The target was the secretion system C-terminal sorting domain-containing protein of Chryseobacterium.

Target sequence: MNTVNQTDILIYPNPVKSILNVKNVSKKAKYTIYSAAGQVISSGVILNNKIDVSRLINGLYVIDIDDVQGTAQRKFIKE

Starting nanobody, numbered sequentially along the chain: QVQLAETGGGLVQPGGARTLSCAASESISSFLLMGWYRQAPGKPRELVAEIFAGGMKFYGDSLKGRFTISRDNAANTVNLQMNNLAPEDTALYYCNAIRQEGGKVKRYWGQGTQVTVSS

Computed backbone of the complex, before any changes:
């Protein structure tokens, strides 16, 4: 019995200014970024292991990553 | 001036339970994130649990589902329920809060409360 485990997904840098790198995801991985208050800020497909966050206001965020092998949730600081 | 005060620490037997509370000098609704870290002697400080303003929760990897974080707006506290405690849970537990101030994310810490798990 195999359970898909996404605990090896890494995001960096944290804090981030412009580009959030996402390591250990497939080419089909999707993301959703939430504010600390839980509002959806943006979503899309992760292209080239990168997400452009340059237009986010400074603050604390949560990113959900939904991939073929499972899901992961990570926090990051935009500055 | 933000102040965070932890209560609920002390000596507990293995398998026991304990609730930690963190009272804040300002409304807990003013923080983006509040939570708990712990530090055992000779080890780095590590995440135990945190709760975002919107209610999303994060837990440290080593807790095996034994801990629950919650927010009590009426008491203006963030609470950590700890169950099935083991000697490896012995540590100084710190309340932590994060707030946006002047375009910067600022982190606040309490003084810590000791939890000691021993037979």
């Amino acid at each position: 019995m195999n359970t898909v485990n996404q605990t090896d997904i890494l995001i960096y840098p944290n804090p981030v200014k412009s580009i959030l790198n996402v390591k250990n995801v497939s080419k089909k991985a999707k993301y959703t970024i939430y504010s600390a208050a839980g509002q959806v800020i943006s979503s899309g497909v992760i292209l080239n292991n990168k997400i452009d966050v340059s237009r986010l206001i400074n603050g604390l965020y949560v990113i959900d990553i939904d991939d073929v092998q499972g899901t992961a949730q990570r926090k990051f600081i935009k500055e | 001036q933000v102040q965070l005060a932890e209560t609920g620490g002390g000596l507990v037997q293995p398998g026991g339970a304990r609730t930690l509370s963190c009272a804040a000098s300002e409304s807990i609704s003013s923080f983006l994130l509040m939570g708990w870290y712990r530090q055992a002697p000779g080890k780095p400080r590590e995440l135990v649990a945190e709760i975002f303003a919107g209610g999303m929760k994060f837990y440290g990897d080593s807790l095996k589902g034994r801990f629950t974080i919650s927010r009590d707006n009426a008491a203006n506290t963030v609470n950590l329920q700890m169950n099935n405690l083991a000697p490896e849970d012995t540590a100084l537990y710190y309340c932590n809060a994060i707030r946006q101030e002047g375009g910067k994310v600022k982190r606040y810490w309490g003084q810590g409360t000791q939890v000691t798990v021993s037979s």

All structures and outcomes here were predicted by computation, and none came from an experiment.

## Variant 1: F58M

In the binder's CDR2, F58 lay against target V62, Q73 and R74. The binder was altered by F58M, and its predicted grip on the target was thereby tightened. Methionine kept all three contacts, and binder L33 now reached target K75. A flexible chain may have fitted this strand surface better than a rigid ring. The variant became the incumbent, the best design so far.

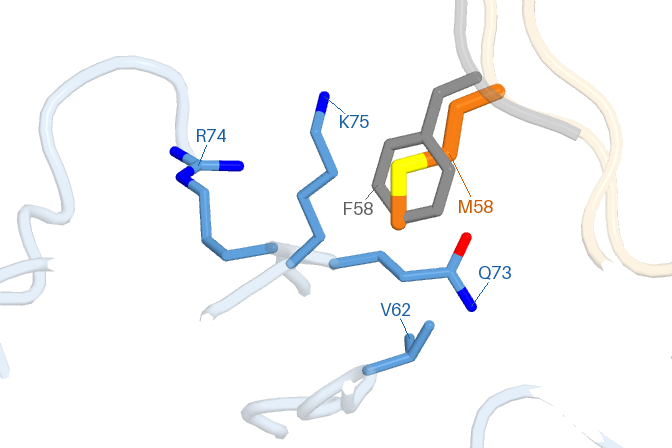
F58M beside target V62, Q73, R74 and K75, with the old side chain gray, the new one orange and target residues blue. Throughout, dashed lines are the polar contacts of just the one model drawn; only those that persist from model to model count as bonds in the text.

## Variant 2: L33S/A53S/K104N

L33 in CDR1 rested on target L60 and K75, A53 in CDR2 grazed target A36, and K104 in CDR3 had no lasting contact. With L33S/A53S/K104N, the modelled hold became tighter, and all three mutations were carried forward.

S33 only brushed target L60 and N104 stayed free, but S53 hydrogen-bonded to the backbone of target A36, including a bond between main chains. Binder M56, D61 and I98 gained contacts with target A36, T7 and L60, respectively. The binder may have settled closer, though no single mutation could be credited.

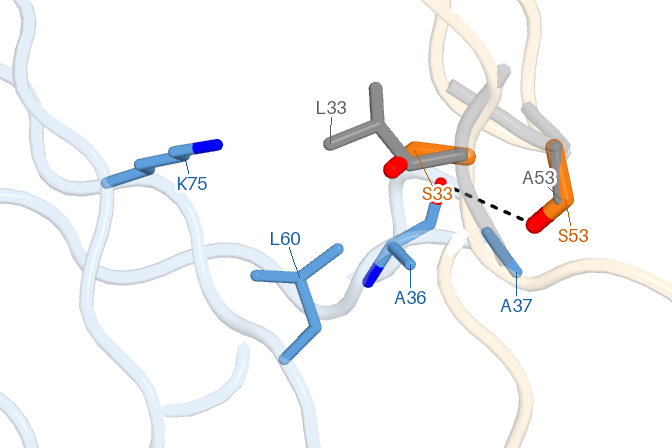
L33S and A53S with target A36, A37, L60 and K75.

## Variant 3: L32I/F52M/S53G

Binder L32 touched target A36 and L60, F52 spanned those two plus V62 and K75, and S53 bonded to the A36 backbone. For the L32I/F52M/S53G variant, the predicted strength of binding shrank sharply.

I32 lost target A36, M52 lost K75, and G53 lost the hydrogen bonds. Binder M56 also left A36. Thinner packing and a more flexible CDR2 probably loosened the interface around that alanine.

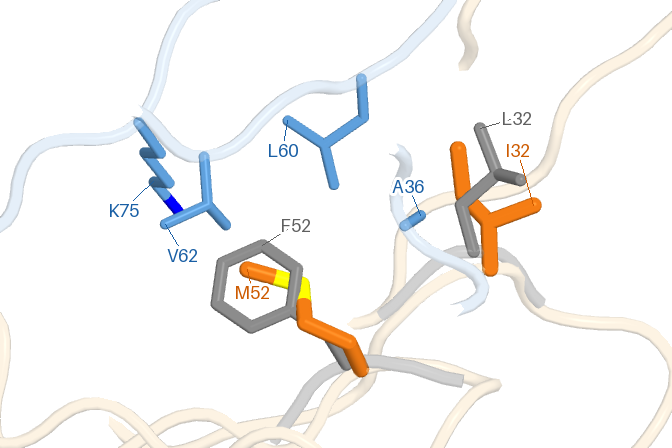
F52M and L32I with target A36, L60, V62 and K75.

## Variant 4: S53D/K57R/R107Y

Besides the backbone-bonding S53, this variant changed binder K57, which skimmed target Q73, and R107 in CDR3, which sat near the like charge of target K75. S53D/K57R/R107Y left the computed hold looser than the incumbent's.

D53 merely grazed target A36 and A37, R57 still skimmed Q73, and Y107 brushed I77. Binder D61 lost target T7, and binder Q100 lost its bond to target N58. Aspartate plausibly sat poorly beside backbone carbonyls, outweighing any relief of charge repulsion.

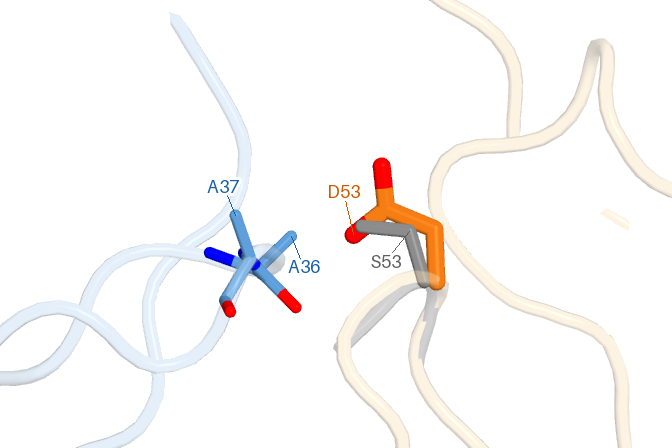
S53D next to target A36 and A37.

## Variant 5: M56N/G103N

M56 in CDR2 covered target Y34, A36 and V62, while the backbone of G103 in CDR3 hydrogen-bonded to target N58. The M56N/G103N substitutions greatly reduced predicted affinity.

The model could not place this binder reliably, so its contacts were unknown. A short polar asparagine would be a poor cover for the nonpolar patch under M56, but the two mutations were not separated.

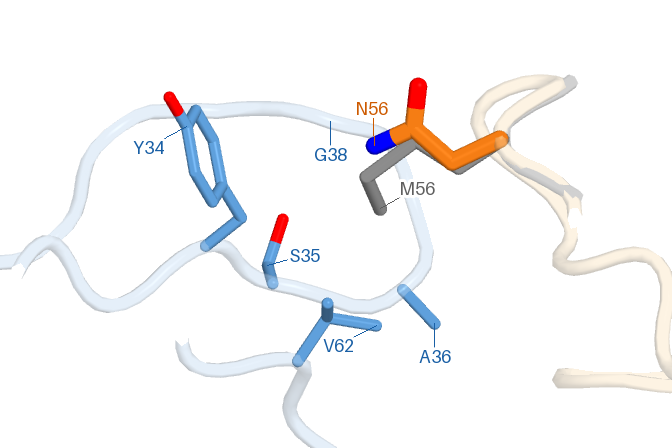
M56N laid onto the incumbent's pose, with target Y34, S35, A36, G38 and V62.

## Variant 6: G54P/R107K

G54 in CDR2 shared a main-chain hydrogen bond with target A36, and binder R107 lay near target K75. The binder was altered by G54P/R107K, and its modelled grip was much loosened.

P54 leaned on target A37 instead, and K107 brushed I77. Binder F52 lost target K75, S53 lost a bond to A36, and M56 lost Y34, although D61 gained a salt bridge to target R74. Proline lacks an amide hydrogen and restricts the backbone, so it probably distorted the CDR2 turn.

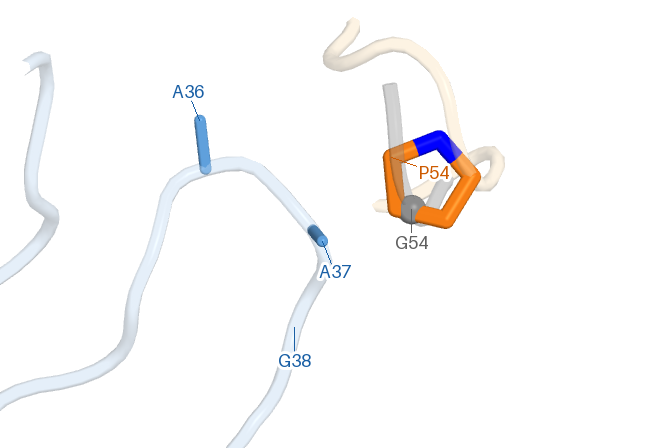
G54P beside target A36, A37 and G38.

## Variant 7: S53A/Q100M

Binder S53 bonded to the backbone of target A36, and Q100 in CDR3 to that of target N58. Under S53A/Q100M, the predicted hold was neither clearly tighter nor looser, and the incumbent stayed.

A53 kept the main-chain bond to A36, while M100 traded a hydrogen bond for packing against N58. Both side-chain bonds therefore seemed dispensable, unless a gain at one position hid a loss at the other.

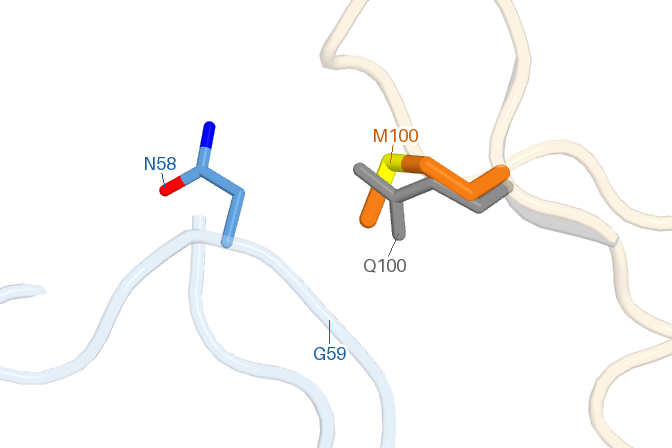
Q100M with target N58 and G59.

## Variant 8: S33D/E50Y/G103Y

Binder S33 lightly touched target L60, E50 in CDR2 lay against target K75 in a salt bridge, and G103 bonded to target N58. For S33D/E50Y/G103Y, the expected strength of binding fell steeply.

No dependable pose emerged. Tyrosine could not replace the charge of E50, and aspartate would bring a charge close to the target's nonpolar L60. Either could have hurt, as could the ring at binder position 103.

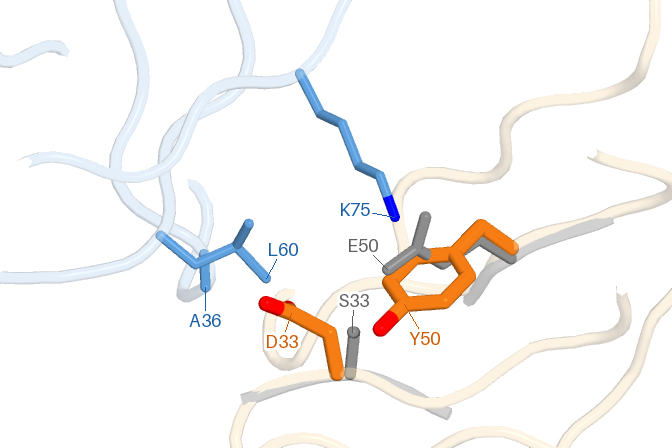
E50Y and S33D laid onto the incumbent's pose, with target A36, L60 and K75.

## Variant 9: G103R

Binder G103 contacted target N58 through its backbone. G103R left the predicted hold about as it was, and was not kept.

R103 made the same bond, which presumably needed no particular side chain. That tolerance suggested that the losses in variants 5 and 8 owed more to their other mutations, though asparagine and tyrosine were never tested here alone.

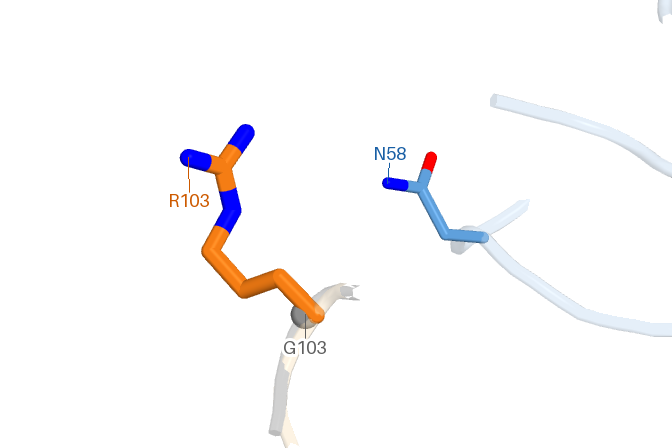
G103R beside target N58.

## Variant 10: Q100L/R107Q

Binder Q100 bonded to the backbone of target N58, and R107 placed a positive charge near target K75. The Q100L/R107Q substitutions enhanced predicted affinity, giving a new incumbent.

L100 packed against N58, Q107 grazed target I77, and binder L32 extended its contacts to target G59. Better nonpolar packing and less repulsion were both plausible causes. Neither was isolated, and the earlier tyrosine at binder position 107 showed that removing the charge did not guarantee a gain.

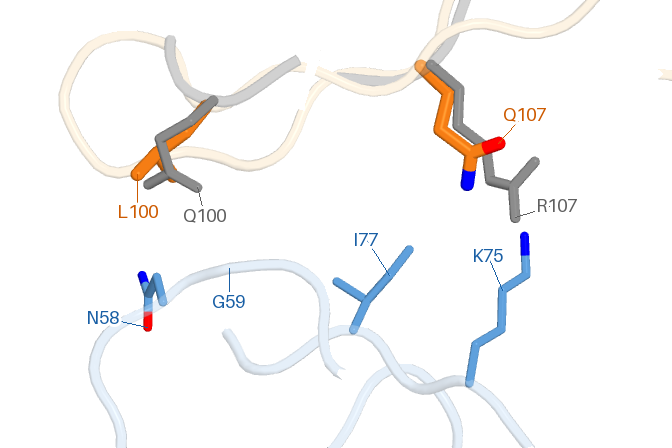
Q100L and R107Q with target N58, G59, K75 and I77.

## Variant 11: G54V/L100W

Binder G54 made its main-chain bond to target A36, and L100 rested on target N58. The binder was altered by G54V/L100W, and its computed grip became far looser.

V54 met target A37 in place of that bond, and W100 covered N58 and G59. Binder L32 lost target A36 and G59, and F52 lost K75, while the salt bridge from binder D61 to target R74 reappeared. The resemblance to variant 6 suggested that position 54 had no room for bulk, although tryptophan may also have crowded L32.

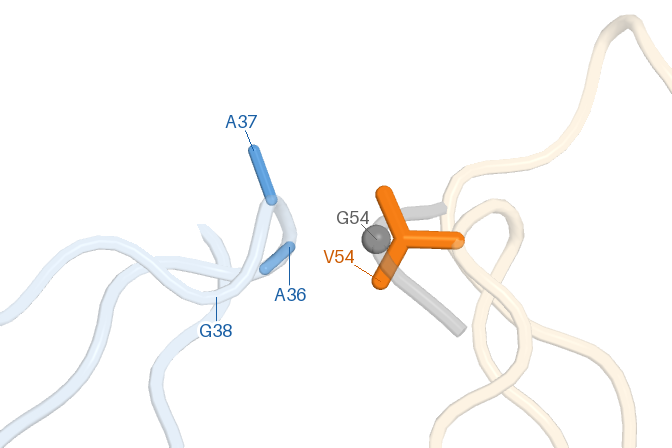
G54V beside target A36, A37 and G38.

## Variant 12: L32K

Binder L32 now lay across target A36, G59 and L60. The effect of L32K on the predicted hold was to loosen it.

K32 kept A36 and L60 but lost G59, and binder L100 came off target N58. Lysine's hydrocarbon stem apparently replaced leucine only in part on this nonpolar surface. Binder D61 again paired with target R74, a bridge that had arisen only in variants predicted to be weaker.

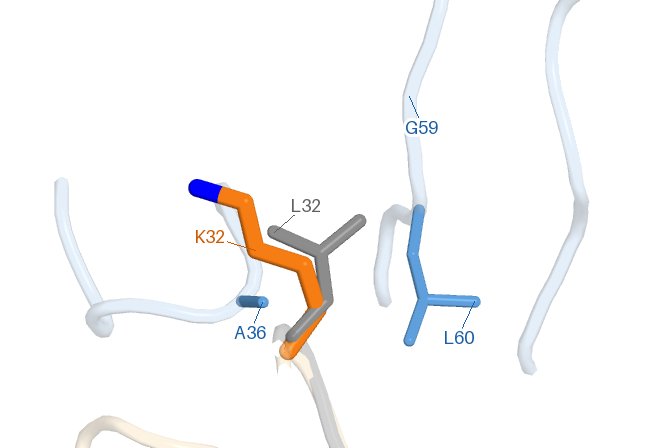
L32K with target A36, G59 and L60.

## Variant 13: E50K/G54L

Binder E50 paired with target K75, and G54 bonded to target A36. For E50K/G54L, the modelled strength of binding dropped a long way.

The binder took a different pose, with K50 in a salt bridge to target D64 and L54 against target G38 and Q39. The original pose would have set lysine against lysine and put bulk into the CDR2 turn, which probably explained the move.

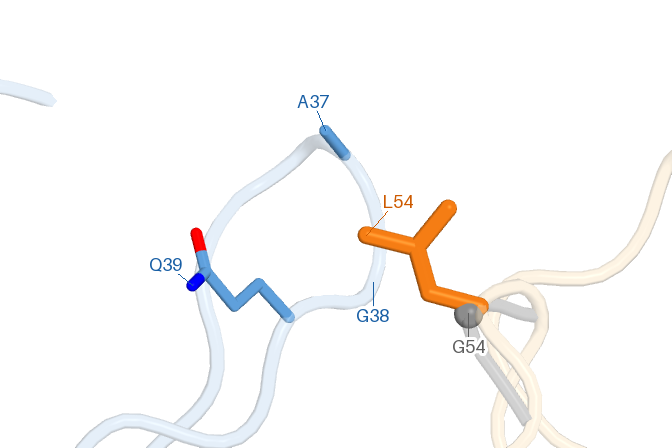
G54L with target A37, G38 and Q39, the old binder laid onto the new pose.

## Variant 14: S33H

Binder S33 made only glancing contact with target L60. S33H left the predicted hold far looser than the incumbent's.

H33 did pack against L60, but binder L32 lost target G59 and binder M58 lost target K75. Since leucine had once occupied this position, size alone was an incomplete explanation. A rigid, polar ring may have wedged the surfaces apart.

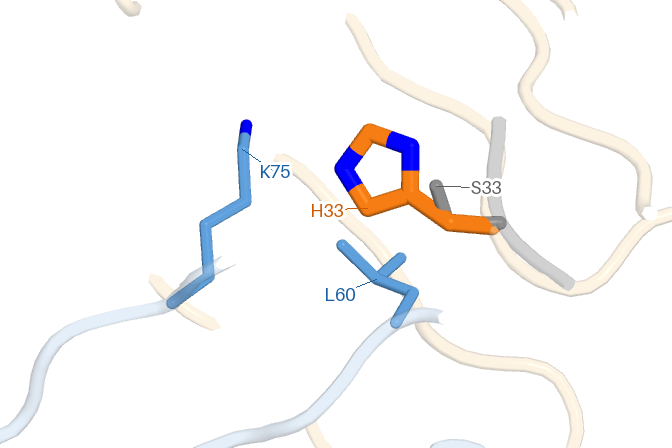
S33H with target L60 and K75.

## Variant 15: L32I

Binder L32 bridged target A36, G59 and L60. The L32I substitution, this time alone, reduced predicted affinity.

I32 retained only L60, and binder L100 lost target N58. The two isomers are similarly hydrophobic, so shape was the likely cause: isoleucine branches nearer the backbone. The loss was milder than in variant 3, hinting that F52M or S53G had added harm there.

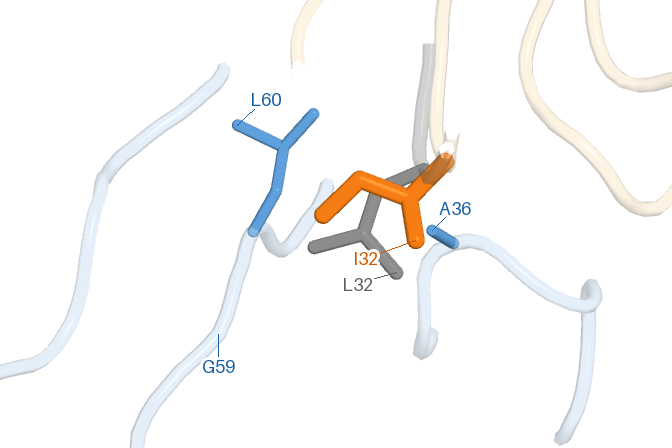
L32I with target A36, G59 and L60.

## Variant 16: E50N

Binder E50 both packed against target K75 and balanced its charge. The binder was altered by E50N, and its predicted grip was greatly loosened.

The pose changed, leaving N50 in faint contact with target Y34 and G38. Every replacement of E50 had displaced the binder or left it without a reliable pose. This single mutation gave the clearest evidence that the glutamate anchored the complex, probably through its charge and reach.

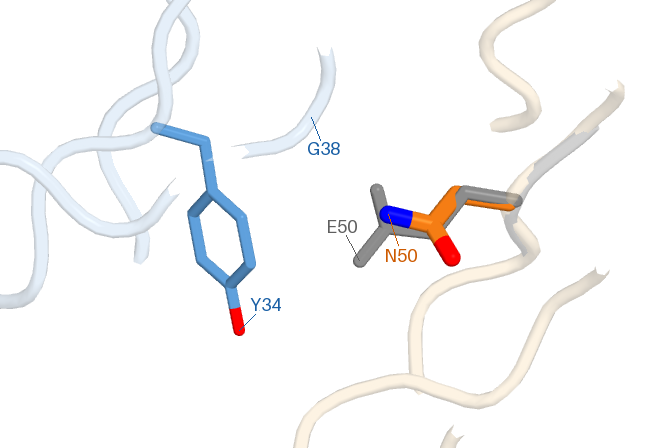
E50N with target Y34 and G38, the old binder laid onto the new pose.

## What the target wanted

Variant 10 was the best overall, carrying L33S/A53S/F58M/Q100L/K104N/R107Q. It was predicted to bind far better than the starting nanobody, with a confidently modelled interface.

Final sequence: QVQLAETGGGLVQPGGARTLSCAASESISSFLSMGWYRQAPGKPRELVAEIFSGGMKMYGDSLKGRFTISRDNAANTVNLQMNNLAPEDTALYYCNAIRLEGGNVKQYWGQGTQVTVSS

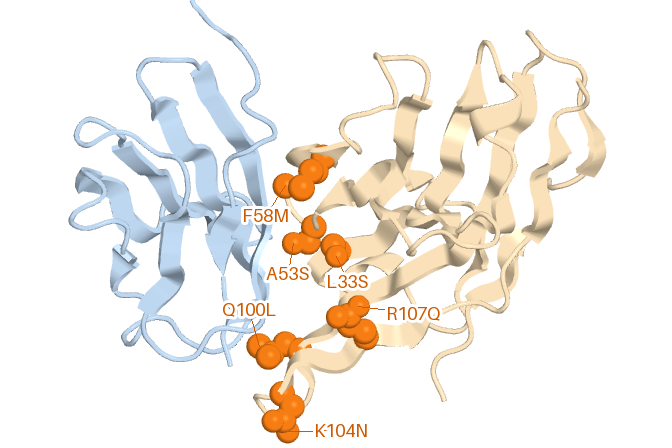
The whole final complex, with the target pale blue, the binder pale orange and side chains that differ from the start as orange spheres.

The predictions favored an acidic partner for target K75, supplied by binder E50 and joined by a hydrogen bond from framework Y37. Beside it, they favored nonpolar cover over target Y34, A36, G59, L60 and V62. Leucine suited binder position 32, while F52, M56 and I98 completed that cover, though none of those three was varied alone. Methionine was preferred to phenylalanine at binder position 58, along target Q73 to K75.

At target A36, the predictions favored main-chain bonding from a compact turn, with serine or alanine at binder position 53 and glycine at 54. Toward target N58 and I77, the best design used binder L100, V105 and a neutral Q107, while position 103 accepted glycine or arginine.

The changes to avoid, by these predictions, were loss of the acid at binder position 50, lysine or isoleucine at 32, histidine in place of the small serine at 33, and probably proline or any bulky residue at 54. A new contact was rarely enough when neighbouring residues lost theirs.